Swapping residues in a minibinder against a Treponema VanZ-like protein

The target is a VanZ-like domain-containing protein from Treponema.

Target sequence: MISEKFVTYSMRCMSIGIAVAIFLLSAQSKLPIPPSISFPGLDKLLHACAFSGLAFALSFWFSADAWSAKPLKYAMFVCCIAACYGVSDEIHQIFVPGRDASIYDWFADCTGAVLAVTFRVGLMKFRSR

Starting binder: PHEMQLEIEKKIPISMVEILVKILEYVVDYNKEHGPGPNFPPLEKLLEIMKEFQKIVNKELPQ

This is the structural model for those sequences.
Amino acid sequence: MISEKFVTYSMRCMSIGIAVAIFLLSAQSKLPIPPSISFPGLDKLLHACAFSGLAFALSFWFSADAWSAKPLKYAMFVCCIAACYGVSDEIHQIFVPGRDASIYDWFADCTGAVLAVTFRVGLMKFRSR
Amino acid sequence: PHEMQLEIEKKIPISMVEILVKILEYVVDYNKEHGPGPNFPPLEKLLEIMKEFQKIVNKELPQ
């Protein structure tokens, strides 16, 4: 059978892939946004979605037992890691021509991370029966 | 319902890899036509790596 361990390892690899993707996409001065989906606040939504994916994948670096025993502790760990990565991403953007660093982008990053760990905790409670 | 929950959990890595690959493909294709501007990140290499990863995930988590 397909094992829960393979899902875990795949998500750990995804955390690395997403982190690298965030870095490389932030390094690009021009990002194409199709006009058909452009709206005010899209950049904040993109930050929240990207960091939700990152934080959710990062959560698989801590065991199911750890999440079950101390869910708030590991939620804070994952959110802290994602928040620090968001700060580094904003600092990086200072050096990218055509990109602006913004504390509001970082707030969106943190919001995305919080949503992801909340979902992770919900999944663990559902499965712990 | 319980088995639907388990099937959803198997689909999460498949869906996340697919979404990331599609985003990277769109940006790489755009860069080929218009250029990425002053900076030139190696997105094509990341796309190649993620496509190989997608093959592994799809093979090990069959639908």

Every structure here is computed, and every effect on binding is a prediction drawn from the modelled interface, not a measurement.

In the starting binder, Y30 rests against the target's P32. What does Y30D do to the strength of the complex? It is predicted to strengthen it, so this variant becomes the parent, the best design so far and the base for further swaps. D30 meets the same proline, and the contacts do not explain the gain.

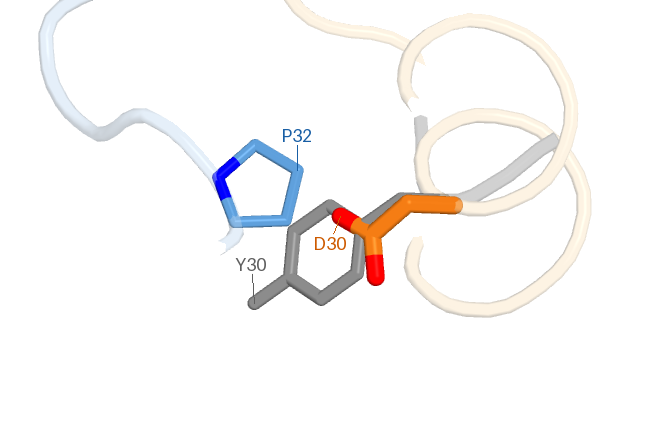
Y30D beside target P32, with the old side chain gray, the new one orange and the target blue. Only one of the repeated predictions is pictured each time, with dashes for its possible hydrogen bonds; a bond that most other predictions lack is treated as absent in the text.

Binder I23 grazes target L25, while binder L46 nestles among target V20, A21 and L24. Would I23V/L46K impair recognition of the target? Yes, predicted recognition suffers badly, and the parent stays. No reliable bound arrangement emerges. Putting a charged lysine into a hydrophobic patch is the likely cause, though neither swap is tested alone.

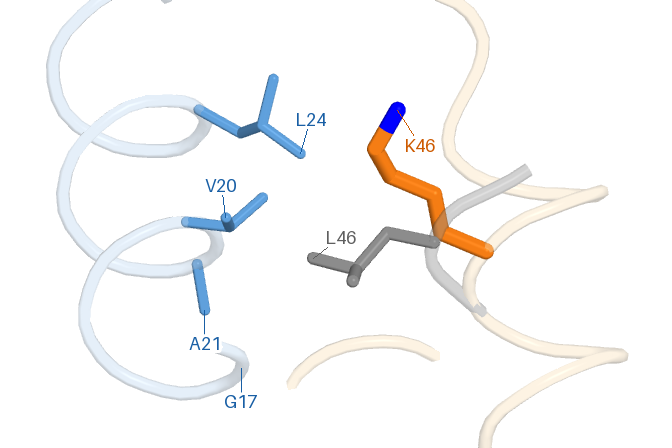
L46K with target G17, V20, A21 and L24.

Binder P1 only brushes target F126, and binder I8 has no consistent partner. Which way does binding move with P1S/I8F? Upward in the prediction, and both swaps are kept. S1 makes no lasting contact, F8 reaches target L123, and binder P13 gains contact with target S10. Extra hydrophobic packing may help, but the credit belongs to the pair.

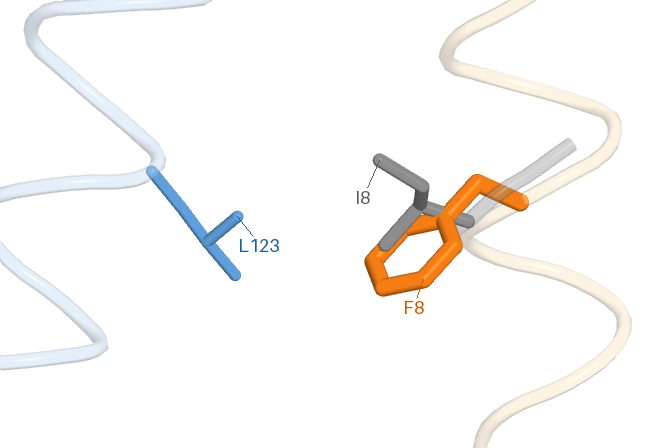
I8F with target L123.

In the binder's second helix, L43 lies against target L24 and L25. Is it true that with L43V the binder no longer binds as well as the parent? True, it is expected to bind less well, and the swap is dropped. V43 keeps L24 but loses L25, probably because valine is too short to span both.

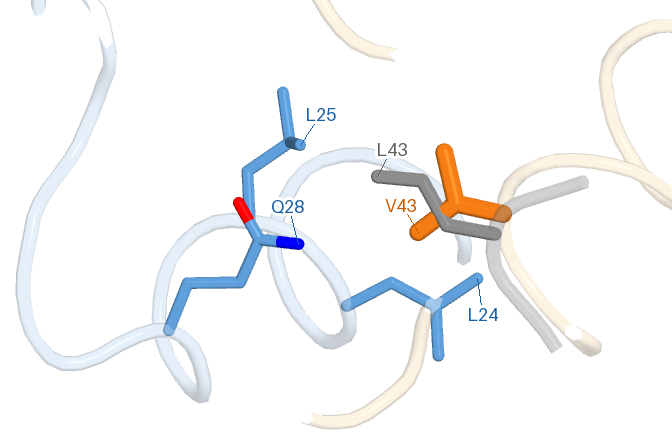
L43V with target L24, L25 and Q28.

In the binder's first helix, L20 touches target M14. Does L20W enhance binding? No, predicted binding is essentially unaltered, and L20 stays. The tryptophan covers target M14, I18, A21 and A50, and binder M50 also meets M14, but binder L43 loses target L25. The larger ring may gain in one place what it costs in another.

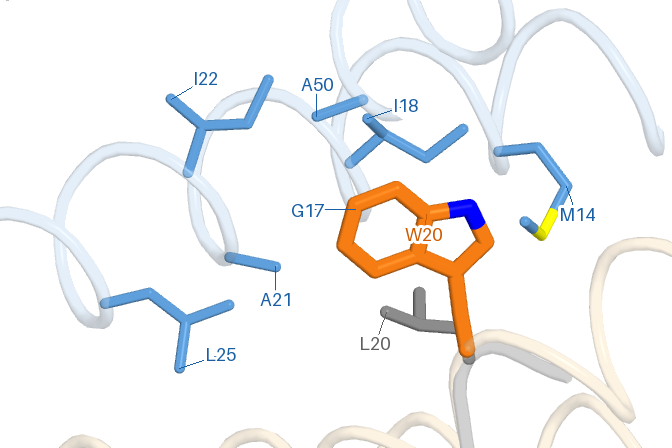
L20W with target residues including M14, I18, A21 and A50.

The parent's D30 sits against target P32. How does D30A affect the strength of the complex? It greatly weakens the modelled complex and is discarded. The binder finds no dependable position on the target. Alanine may lack the reach or polarity needed here, although the proline contact hardly explains so large a loss.

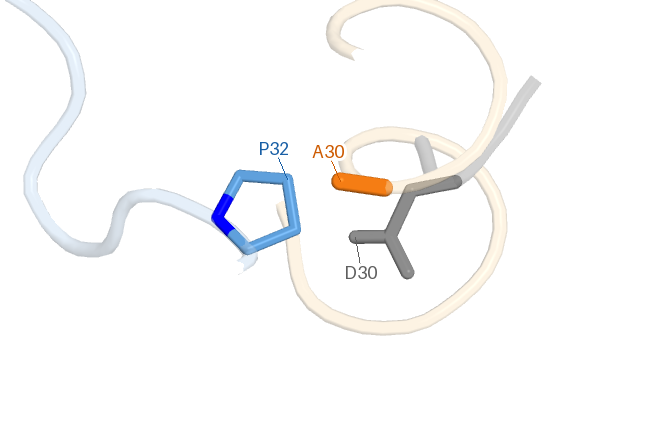
D30A near target P32, with the variant laid onto the parent's pose.

Binder E9 forms a salt bridge with target R127. Is it true that E9Y would impair recognition? True, computed recognition declines, so E9 stays. Y9 lies against target V7, F60, L123 and R127. Binder Q5 leaves R127 and shifts its hydrogen bond from the backbone of target L123 to that of F126, while target F6 trades binder I56 for K10. The added packing apparently fails to repay the lost charge pair and these rearrangements.

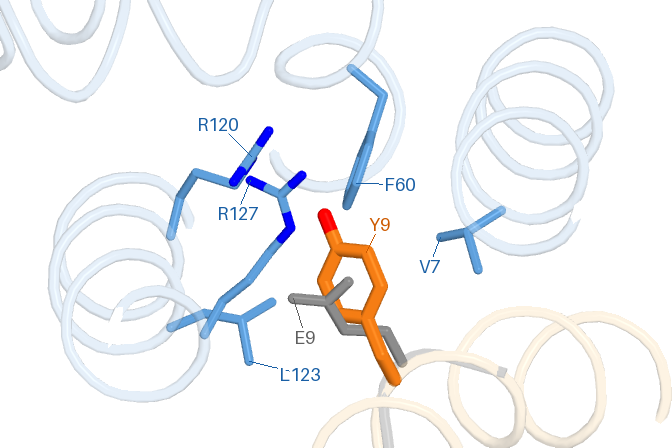
E9Y with target V7, F60, R120, L123 and R127.

With binder E9 paired to target R127 and binder D30 against target P32, where does E9Q/D30Y take binding? Steeply downward in the prediction, and the parent stands. Q9 only skims target E4, V7 and R127, while Y30 still meets P32. Binder Q5 loses target L123 and R127, and binder P13 loses target S10. Removing the salt bridge and undoing the first round's swap probably both contribute.

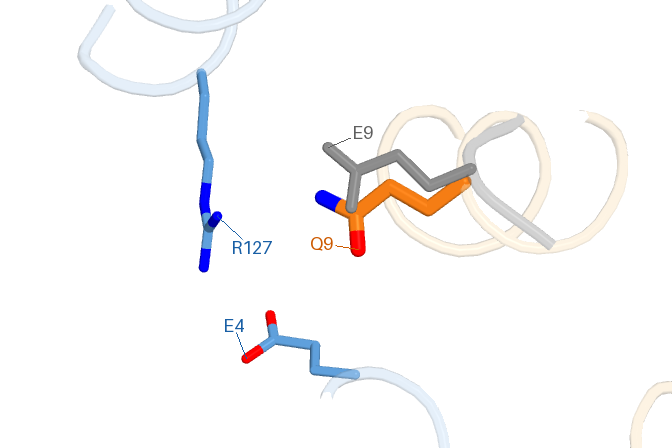
E9Q with target E4 and R127.

Binder I12 fits against target M11 and F56. With I12T, the binder holds less well than the parent: true or false? True, predicted binding is far poorer, and I12 stays. No convincing complex forms. Threonine is branched like isoleucine but smaller, and its hydroxyl is probably ill suited to these nonpolar neighbors.

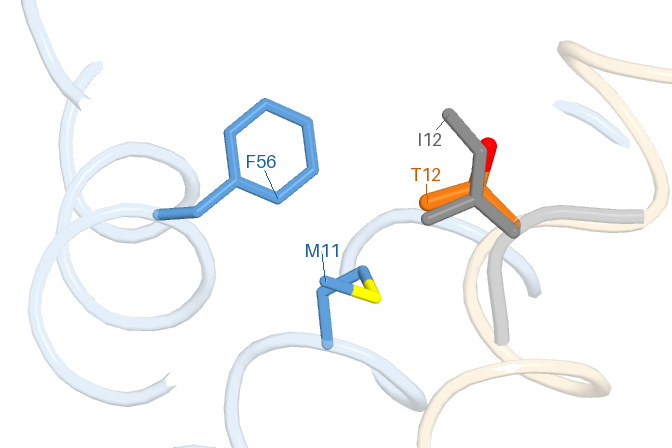
I12T near target M11 and F56, with the variant laid onto the parent's pose.

Binder D29 has no regular target contact, and binder N31 only lightly meets target Q28 in this parent. Does D29N/N31Q improve binding? No, it sharply reduces predicted binding, and neither swap is kept. The variant cannot be placed reliably on the target. Both changes are chemically mild, and the sparse contacts do not show whether the lost charge or the longer amide matters.

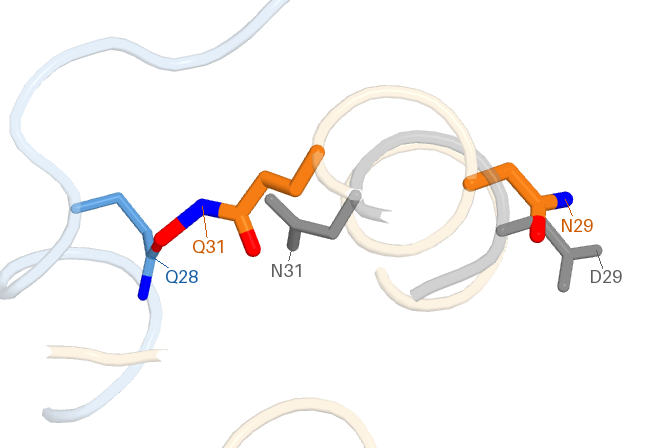
N31Q and D29N with target Q28.

Binder L6 just reaches target R127, and binder E60 leans on target F6. What happens to the strength of the complex with L6K/E60N? It is predicted to fall, so the parent is unchanged. K6 has no stable partner, while N60 still meets F6. Lysine may be repelled by the target's arginine, but the shorter, uncharged asparagine could also be responsible.

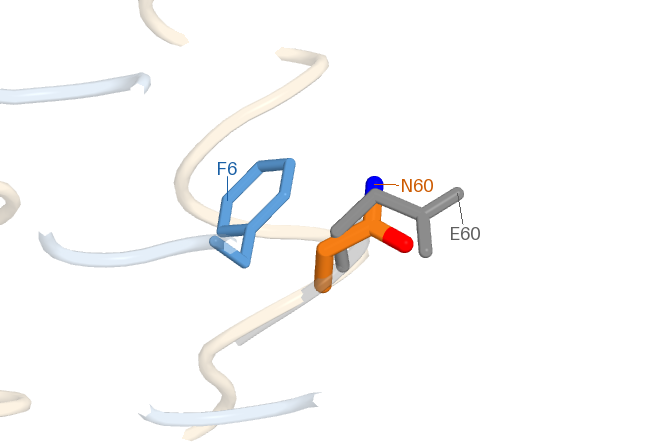
E60N with target F6.

Binder D30 still adjoins target P32. Would recognition suffer with D30I? Yes, severely in the prediction, and D30 is retained. There is no trustworthy bound structure to inspect. Aspartate and tyrosine both support a modelled complex while alanine and isoleucine do not, so a polar group may matter here, although no hydrogen bond partner is evident.

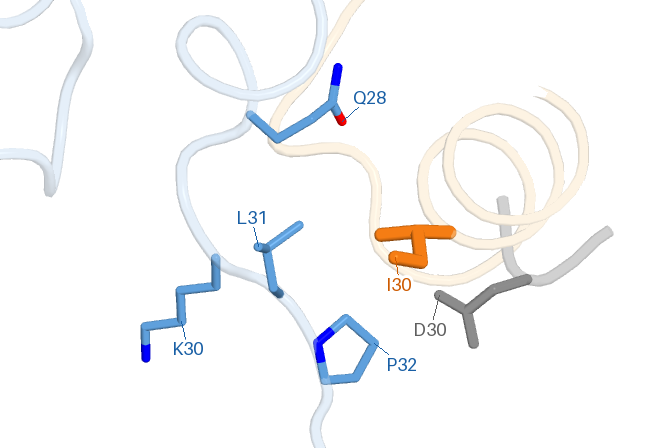
D30I with target Q28, K30, L31 and P32.

Within the binder's first helix, P13 contacts target V7, S10 and M11. In which direction does P13V move binding? Strongly upward by computation, making this the new parent. V13 keeps S10 and M11. Binder S1 gains a backbone hydrogen bond with target F126, and binder H2 and M4 settle against target R127 and F126, respectively. Binder Q5 loses its hydrogen bond to target L123, and binder L43 loses target L25. Proline cannot donate a helical hydrogen bond, so replacing it plausibly lets the helix seat its N-terminal end better.

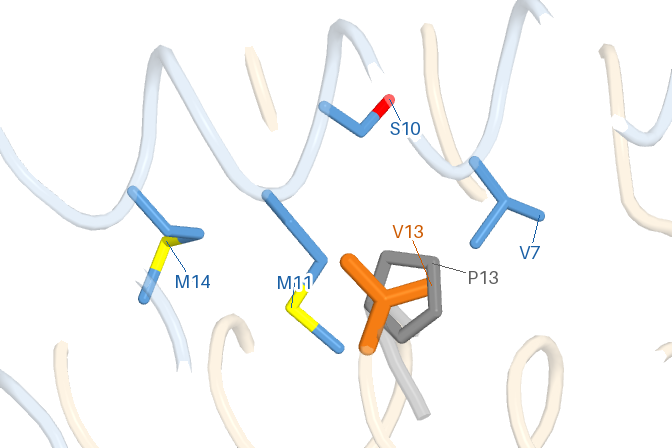
P13V with target V7, S10, M11 and M14.

Binder L46 contacts target V20, A21 and L24. Is it true that L46I leaves the binder weaker than the parent? False, it is expected to bind about as well, and the parent keeps leucine. I46 holds V20 and L24 but not A21. Binder N39 moves its hydrogen bond from the backbone of target A27 to that of L24, and binder N31 loses its bond to target Q28. This patch seems to accept another hydrophobic shape of the same size.

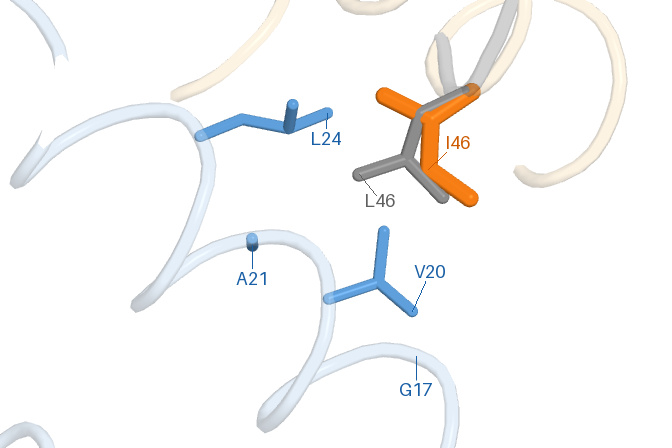
L46I with target G17, V20, A21 and L24.

Binder Q5 lies alongside target R127. Does Q5E enhance binding? No, modelled binding hardly changes, and Q5 stays. E5 keeps the contact and adds a salt bridge to R127. Binder H2 gains a backbone hydrogen bond with that arginine, and binder L43 meets target Q28. The cost of drawing charges out of water may offset these additions.

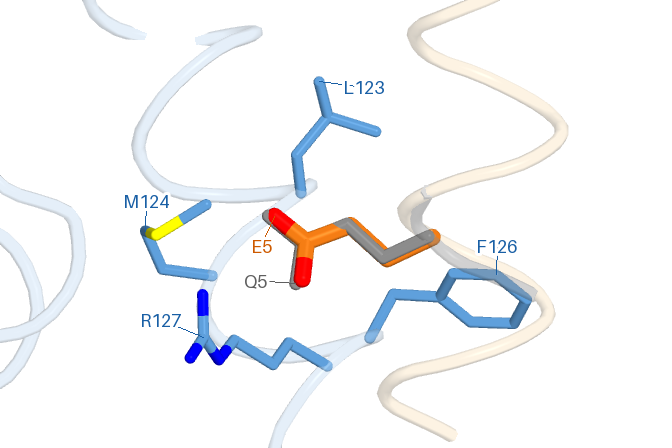
Q5E with target L123, M124, F126 and R127.

Binder F8 now presses against target F119 and L123. What does F8I do to the strength of the complex? Nothing notable is predicted, and F8 stays. I8 touches target L123 and F126, so either hydrophobic residue seems to serve in this parent. That is a reason for caution in crediting the earlier P1S/I8F gain to the aromatic ring.

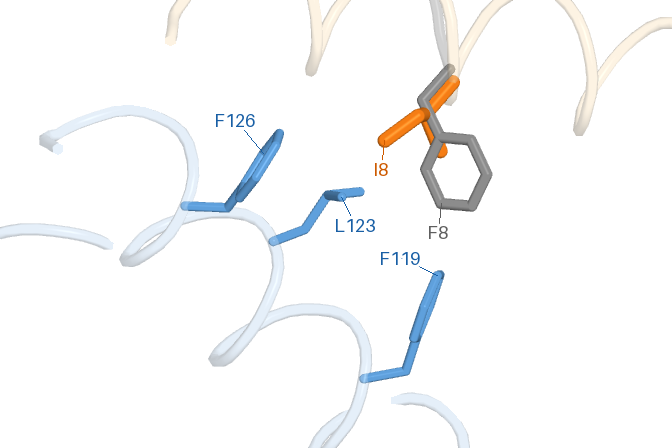
F8I with target F119, L123 and F126.

The best design overall carries P1S/I8F/P13V/Y30D and is predicted to bind far better than the starting binder.

Final sequence: SHEMQLEFEKKIVISMVEILVKILEYVVDDNKEHGPGPNFPPLEKLLEIMKEFQKIVNKELPQ

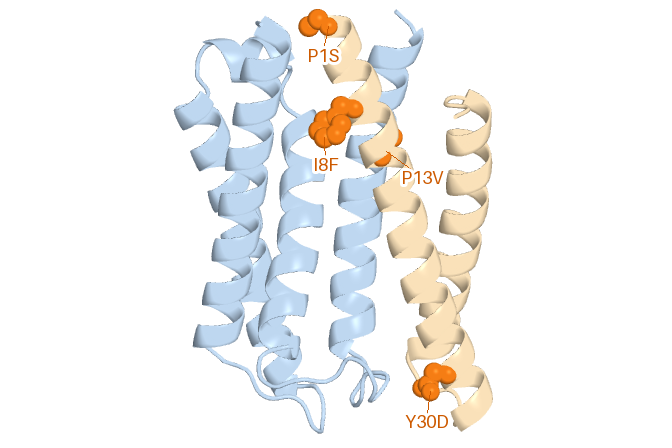
The final complex, with the target pale blue, the binder pale orange and the side chains that differ from the start as orange spheres.

Against this target, the predictions favor a hydrophobic face spread over two helices. Binder I12 suits target M11, F56 and F119, leucine does better than valine at binder position 43, and either leucine or isoleucine serves at 46, beside target V20 and L24. Binder position 13 strongly favors valine over proline, while 8 accepts phenylalanine or isoleucine once V13 is present. Binder M16, V17, Y26, V27 and F53 also line the interface, but their preferences are untested.

Among polar positions on the binder, the predictions favor aspartate at 30 and glutamate at 9, although in the final model E9 rests on target F60 and its salt bridge is no longer evident. They argue against alanine or isoleucine at 30, tyrosine at 9 and threonine at 12, and against the pairs I23V/L46K, E9Q/D30Y, D29N/N31Q and L6K/E60N. Extra contacts alone are not enough, since neither a tryptophan at 20 nor a new salt bridge at 5 improves predicted binding.